The target is an RNase H type-1 domain-containing protein from the Patescibacteria group, possibly just one domain of it.

Target sequence: MENTITVFTDGGSRGNPGPAALGVAMGSPINKGFSKYLGKKTNNEAEYEAVIFALSKMKALLGSGKCKDINVLFKMDSDLAVNQLSGRWKIEGSTIVPLFVKIHNLRMNFGKVEFDHVPREQNKQADALVNQELDKHTEEGTLFSL

Starting antibody Fv, with heavy chain (HC) and light chain (LC) each numbered sequentially: VH: EVQLVESGGGLVKPGGSLKLSCTASGFTFSDYSMSWVRQTPEKRLEWVAFINYDGSSTYYPDTVKGRFTISRDNAENTLYLQMSSLKSEDTAIYYCARDYNHGLDYWGLGTTLTVSS VL: DIQMTQSPSSLSASLGGRVTITCKASQDVEGLLAWYQHKPGKGPRLLIHYGDKRAPGIPSRFSGSGSGRDYSFSISNLEPEDVATYYCLQANYDKSFGAGTKLELK

In silico complex, binder last:
Amino acid sequence: MENTITVFTDGGSRGNPGPAALGVAMGSPINKGFSKYLGKKTNNEAEYEAVIFALSKMKALLGSGKCKDINVLFKMDSDLAVNQLSGRWKIEGSTIVPLFVKIHNLRMNFGKVEFDHVPREQNKQADALVNQELDKHTEEGTLFSL
Amino acid sequence: EVQLVESGGGLVKPGGSLKLSCTASGFTFSDYSMSWVRQTPEKRLEWVAFINYDGSSTYYPDTVKGRFTISRDNAENTLYLQMSSLKSEDTAIYYCARDYNHGLDYWGLGTTLTVSS
Amino acid sequence: DIQMTQSPSSLSASLGGRVTITCKASQDVEGLLAWYQHKPGKGPRLLIHYGDKRAPGIPSRFSGSGSGRDYSFSISNLEPEDVATYYCLQANYDKSFGAGTKLELK
Repeated sequence: MENTITVFTDGGSRGNPGPAALGVAMGSPINKGFSKYLGKKTNNEAEYEAVIFALSKMKALLGSGKCKDINVLFKMDSDLAVNQLSGRWKIEGSTIVPLFVKIHNLRMNFGKVEFDHVPREQNKQADALVNQELDKHTEEGTLFSL
Repeated sequence: EVQLVESGGGLVKPGGSLKLSCTASGFTFSDYSMSWVRQTPEKRLEWVAFINYDGSSTYYPDTVKGRFTISRDNAENTLYLQMSSLKSEDTAIYYCARDYNHGLDYWGLGTTLTVSS
Repeated sequence: DIQMTQSPSSLSASLGGRVTITCKASQDVEGLLAWYQHKPGKGPRLLIHYGDKRAPGIPSRFSGSGSGRDYSFSISNLEPEDVATYYCLQANYDKSFGAGTKLELK
């Protein structure tokens, strides 16, 4: 009865802050993986950007009208982000607060949007997308970081 | 029970090299990032190296960059710190610690490096 | 690099009393602030993470508070085993520690 799409997300950086990327693996019925290079970000920023990208991309793929009937279950290996986005921990900080507000606004396009923590072993596809994206952008050696 | 055991410390002359080891047990080592932190004789704590769960990402503060190399062997549950071009200011107790995104939740007992002529 | 200014550098207090230690970061660390207890011959022990969350098994007489750049750590009902050096750590960026606070009993 519930029309729920499970989405695995991961964000990461090499350095904190450092070159960062997101990875998103969308479950049935979408069944697609995505990645994006973010430039210089903290690990926490990258985790939030992955959720933003996922919600924006689902809206683009499915259309605004259909999203209102869809629940989204995020699976993330960031205990911090899951507790913050689930309302169990406070949200603070000049970099995370704007991203949290973006997620708040984006989730209004969907039914229920929920966040579960999973062990990293259960998030391998999203994690691999992050690493593949970073590898494409950091092979230029020591010219810069960030 | 999470356990981290460092070894390989000792006395080294300036310019020398030494490799530290840290053996992990009581958790799935390959799921966690790890750090090395040192305590100086002045009792200050300094982070000196980070490695992510699969070894694909490492980073260091400028004070040790180019001289220290962190690595891991996930099959042997072992973390390493290769130190070269050692200086007297590298004298410290070296701890390995499990990195869990908002801090370092488990630490070893430490192994002592002394760099002296 | 994030500088952590921890004060005081040392404290002396009576059994059963209360002490407070502060850390100020050179910029907003967004709540990613932890507190450690360190005794000679042992590794540091995590007491508080994310500003105010006790680690598993840590007694409620240890507490943390604060946000942004300004954080506090308190021990109430002091016991003999609380004699140690205490450190703050910010983990929002490349990790940096406060200089430490040595606690002694009168």

Every structure and every effect on binding here is a computer prediction, not a measurement.

We begin with LC Lys53→Arg and LC Tyr93→Asp, which together rank far lower than the starting design, our template. In the template, LC Lys53 lies against the target's Trp89 and LC Tyr93 against its Thr42. The variant cannot be placed reliably, so we have no new contacts to read. Arginine keeps the charge, while aspartate trades a broad ring for a small acid. That makes the second replacement the likelier culprit, though the pair cannot prove it.

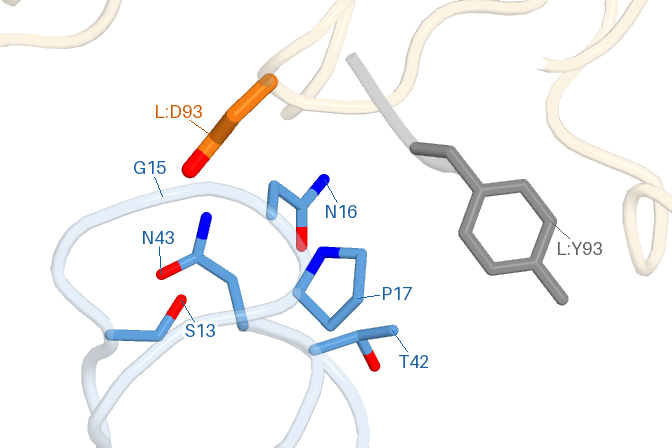
LC Tyr93→Asp is laid onto the template's pose near target Asn16, Pro17 and Thr42, with the old side chain gray, the new one orange and the target's residues blue. These views use one predicted model apiece and draw its polar contacts as dashes; the text counts only contacts that most of the models share.

Round two brings HC Ser30→Gly and LC Leu32→Ile, and the ranking is essentially unchanged. HC Ser30 only grazes target Arg120, and glycine gives that up. Isoleucine meets target Leu80 as leucine does, one hydrophobic side chain standing in for another. LC Tyr93 also gains contact with target Pro17, but we keep the template.

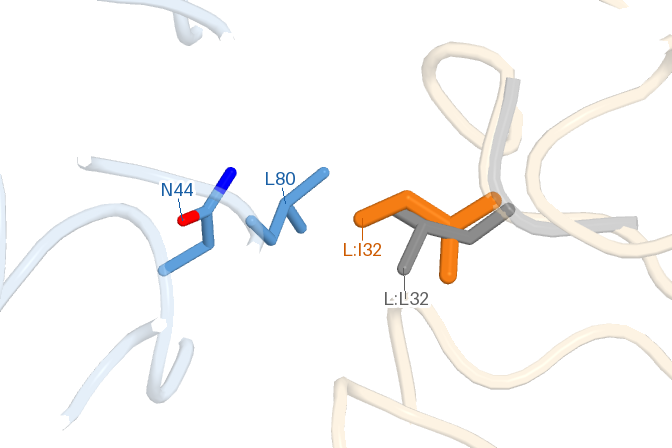
LC Leu32→Ile is shown with target Asn44 and Leu80.

Next come HC Ser56→Gly and LC Asn92→Val, a pair predicted to destabilize the complex severely. HC Ser56 sits lightly by target Arg14 and Asn131. LC Asn92 hydrogen-bonds to target Asn44 and, through its backbone, to target Asn16. No trustworthy arrangement emerges for the variant. Valine has no side-chain group for hydrogen bonding, which may matter here, but glycine could also loosen the HC loop.

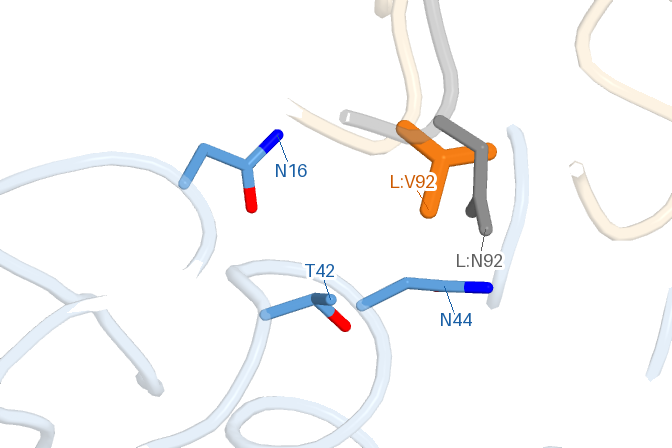
LC Asn92→Val is shown with target Asn16, Thr42 and Asn44.

In round four, HC Ser56→Thr accompanies LC Tyr93→Asp, and the design ranks far lower. Threonine preserves the hydroxyl near target Arg14 and Asn131, while aspartate again removes the ring from target Thr42. The new contacts are unknown, but two steep drops sharing one replacement strengthen our suspicion of that aspartate.

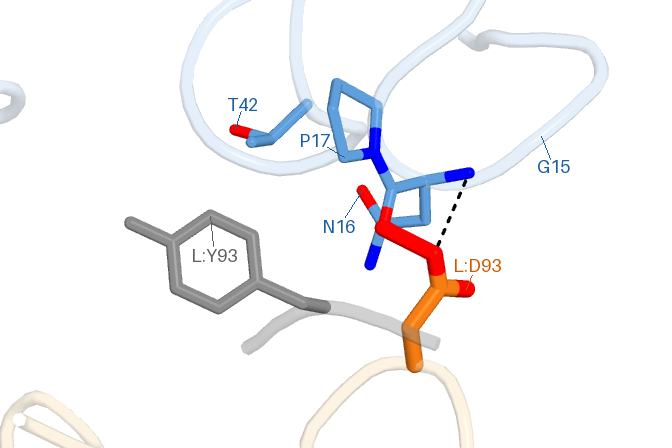
LC Tyr93→Asp appears beside target Gly15, Asn16, Pro17 and Thr42.

Now take HC Asp31→His and HC Asn101→Leu. The prediction is strong destabilization, with no dependable binding geometry. HC Asp31 lies near the like charge of target Glu121, so removing the acid might have seemed helpful. HC Asn101 brushes target Asp77 and Ser78, polar neighbors that may suit leucine poorly. Either replacement could be responsible.

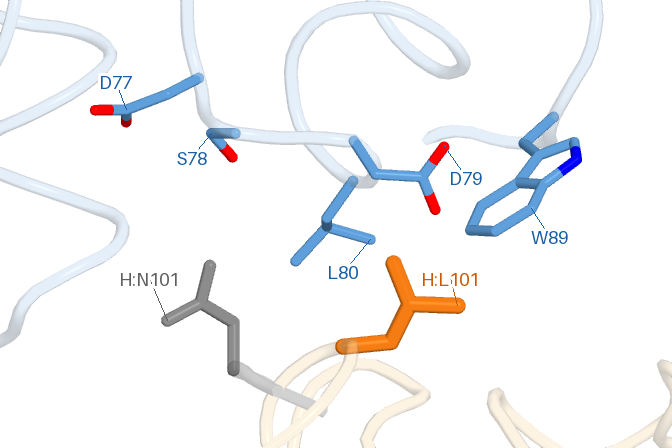
HC Asn101→Leu is overlaid on the template's pose with target Asp77, Ser78, Asp79, Leu80 and Trp89.

Round six combines HC Asp54→Asn with HC His102→Asn, and this design ranks higher. HC position 54 shifts its faint contact from target Asn131 to Asp127, where a neutral amide plausibly sits more comfortably than an acid. HC His102 rests against target Leu80 and Trp89, whereas the smaller asparagine only skims target Asn44 and Leu80.

The interface also adjusts elsewhere. LC His49 meets target Trp89, LC Asp52 forms a salt bridge with target Lys90, and LC Glu30 hydrogen-bonds to the backbone of target Ser94. Meanwhile, HC Ser57 eases away from target Arg14, and LC Gly66 loses its backbone hydrogen bond to target Lys90. The gain may come from this resettling, and both replacements enter the template.

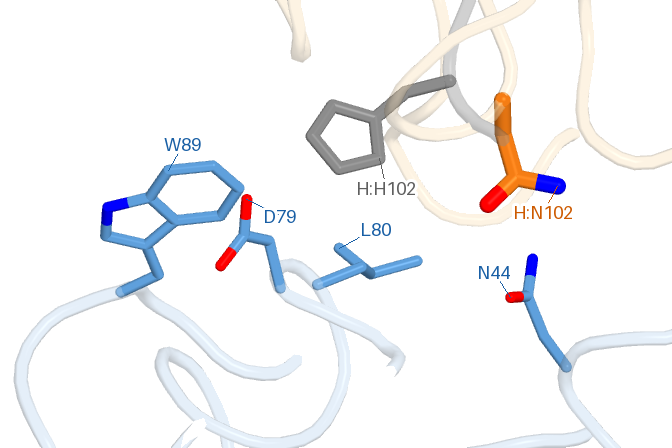
HC His102→Asn is shown with target Asn44, Asp79, Leu80 and Trp89.

With LC Asp52→Gln and LC Asp94→Phe, the design falls far below the template. Glutamine lacks the charge for the salt bridge to target Lys90. LC Asp94 nestles against target Asn16 and hydrogen-bonds to its backbone, a polar setting that a bulky phenylalanine may disrupt. The variant's position is too uncertain to show which matters more.

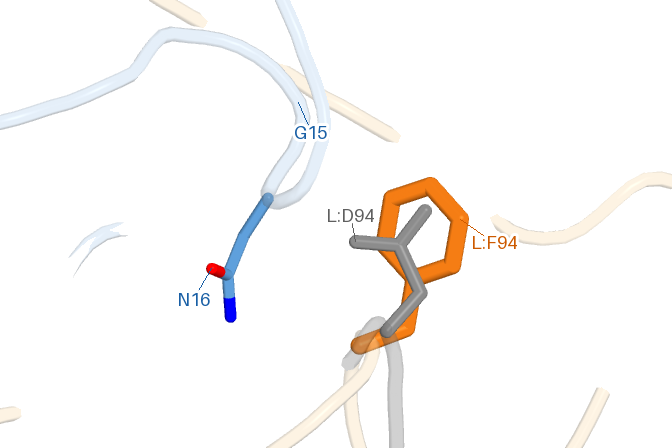
LC Asp94→Phe is drawn next to target Gly15 and Asn16.

Round eight introduces LC Tyr50→Lys and LC Tyr93→Thr, and a large loss of stability is predicted. LC Tyr50 covers target Leu80 and Trp89 and hydrogen-bonds to target Gln84 and the backbone of Lys90. LC Tyr93 touches target Thr42 and now makes a backbone hydrogen bond to target Asn16. We get no reliable complex to inspect. Lysine may be unwelcome beside a hydrophobic patch and another lysine, and once again the ring at LC 93 is gone.

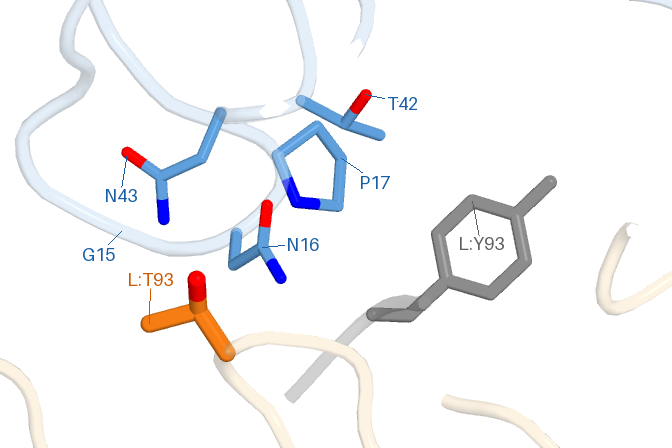
LC Tyr93→Thr is superimposed on the template's pose near target Asn16, Pro17 and Thr42.

Then we have LC Tyr50→Val with LC Asp94→Asn, which are predicted to stabilize the complex. Valine keeps the contact with target Trp89 but gives up target Leu80 and the tyrosine's hydrogen bonds. LC Asn94 retains the hydrogen bonding to target Asn16, with less close packing. These contacts do not explain the improvement. They do suggest that a small hydrophobic residue suffices at LC 50 and that LC 94 needs no charge. Both replacements are carried forward.

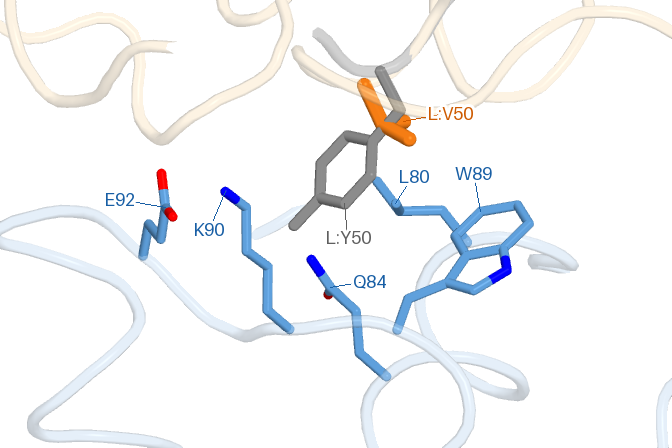
LC Tyr50→Val is shown with target Leu80, Gln84, Trp89, Lys90 and Glu92.

The tenth round pairs HC Ser33→Gly with LC Asp52→Gly and ranks far lower, leaving the binder's placement unresolved. HC Ser33 has only a glancing contact with target Arg120, but LC Asp52 supplies the salt bridge to target Lys90. This is the second steep drop in which that acid is removed, so the bridge probably matters, although the glycines may also make their loops too flexible.

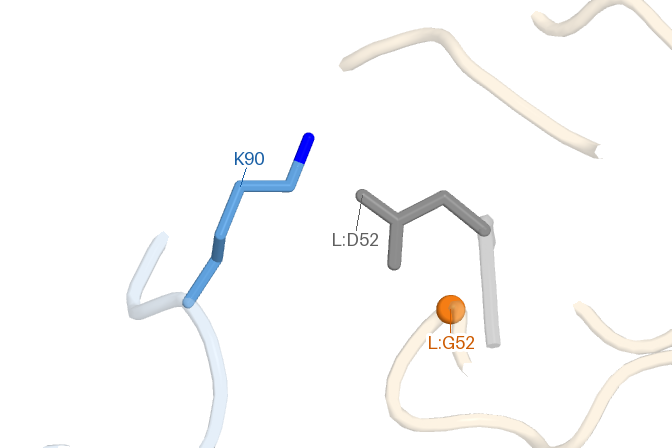
LC Asp52→Gly is shown with target Lys90.

HC Ser57→Asn and LC Gly31→Ser follow, and they are expected to destabilize the complex sharply. HC Ser57 just reaches target Ser13 and Arg14, and LC Gly31 just reaches target Glu92. Such slight contacts, with no credible structure for the variant, leave the drop unexplained. One possibility is that LC 31 has no room for a side chain.

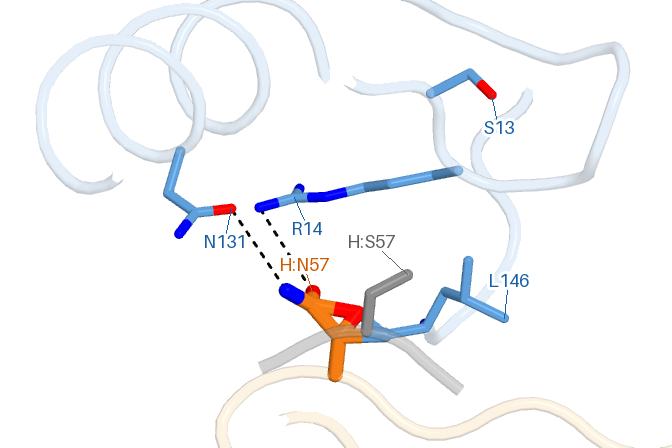
HC Ser57→Asn appears with target Ser13, Arg14, Asn131 and Leu146.

In round twelve, HC Ser56→Asn and LC Leu32→Gln rank lower. The contacts look much the same: HC Asn56 stays at the edge of target Arg14 and Asn131, and LC Gln32 still lies against target Leu80. A polar amide is probably a poorer partner for that leucine than leucine or isoleucine is, though the HC replacement may share the cost.

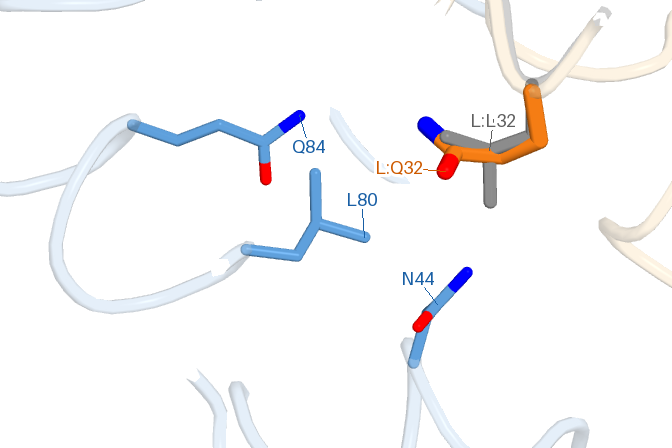
LC Leu32→Gln is shown with target Asn44, Leu80 and Gln84.

Next, HC Ser57→Arg and LC Ala91→Gly give a design that ranks higher. Where serine hardly reaches the target, arginine stretches along target Gly12 and Arg14 and forms a salt bridge with target Asp127. It offers length and positive charge, both of which the earlier asparagine lacks. LC Gly91, like alanine, only brushes target Asn16. Elsewhere, HC Tyr59 settles against target Arg14, HC Asn101 hydrogen-bonds to target Asp79, and HC Asn102 to target Asn43. Arginine is the more visible explanation, but glycine may help the loops adjust. This pair joins the template.

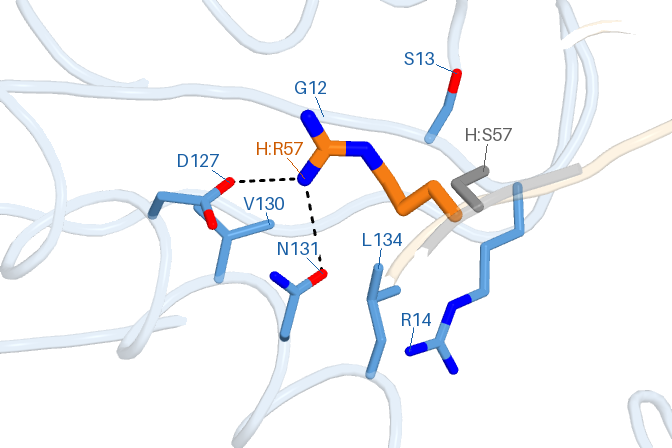
HC Ser57→Arg is shown with target residues including Gly12, Arg14, Asp127 and Asn131.

Round fourteen tries HC Asp31→Glu and LC Leu32→Lys, for which the predicted destabilization is large. HC Asp31 now hydrogen-bonds through its backbone to target Arg120, and also to the backbone of target Glu121. A longer acid could disturb that fit or approach Glu121's charge more closely, while lysine would put a charge against target Leu80. Both are inferences, because the variant has no well-defined placement.

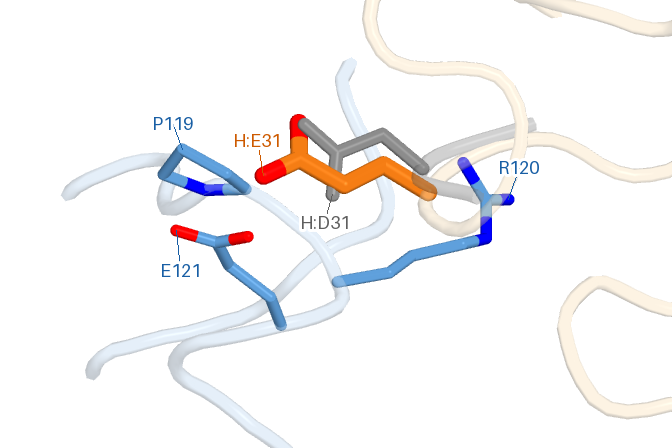
HC Asp31→Glu is laid over the template's pose with target Pro119, Arg120 and Glu121.

The best design is therefore the one from round thirteen. It carries HC Asn54, Arg57 and Asn102 with LC Val50, Gly91 and Asn94, ranks far higher than the start, and has a confidently predicted interface.

Final sequence: VH: EVQLVESGGGLVKPGGSLKLSCTASGFTFSDYSMSWVRQTPEKRLEWVAFINYNGSRTYYPDTVKGRFTISRDNAENTLYLQMSSLKSEDTAIYYCARDYNNGLDYWGLGTTLTVSS VL: DIQMTQSPSSLSASLGGRVTITCKASQDVEGLLAWYQHKPGKGPRLLIHVGDKRAPGIPSRFSGSGSGRDYSFSISNLEPEDVATYYCLQGNYNKSFGAGTKLELK

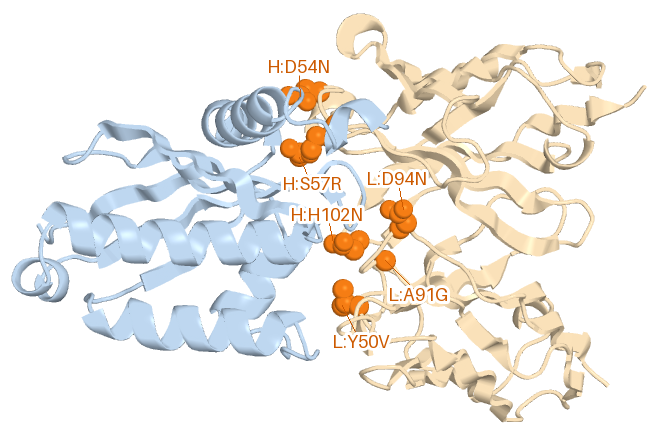
The whole final complex shows the target in pale blue, the binder in pale orange and the side chains that differ from the start as orange spheres.

So what does this target want? Around its Asp127, the predictions favor a long positive side chain at HC 57 and neutral hydrogen-bonding partners at HC Tyr53 and Asn54. HC Tyr59 covers target Arg14 to Asn16, and HC Ser56 hydrogen-bonds to target Asn131. In the center, they favor polar groups: HC Tyr100 and Asn101 toward target Asp79, and HC Asn102 toward target Asn43 and Asn44.

On the light chain, they favor hydrophobic contact from LC 32 to target Leu80 and from LC 50 to target Trp89, which LC His49 and Lys53 also flank. An acid at LC 52 pairs with target Lys90, and LC Asp28 and Glu30 hydrogen-bond to the target's stretch from Ser94 to Ile96. Around target Asn16, the favored arrangement is an aromatic ring at LC 93 between small polar residues at LC 92 and 94.

Since every replacement comes paired, the cautions are provisional. The predictions argue against removing the LC Tyr93 ring or the LC Asp52 charge, replacing HC Asp31 or Ser56, putting polar or charged groups at LC 32 or lysine at LC 50, and placing hydrophobic side chains at HC 101, LC 92 or LC 94.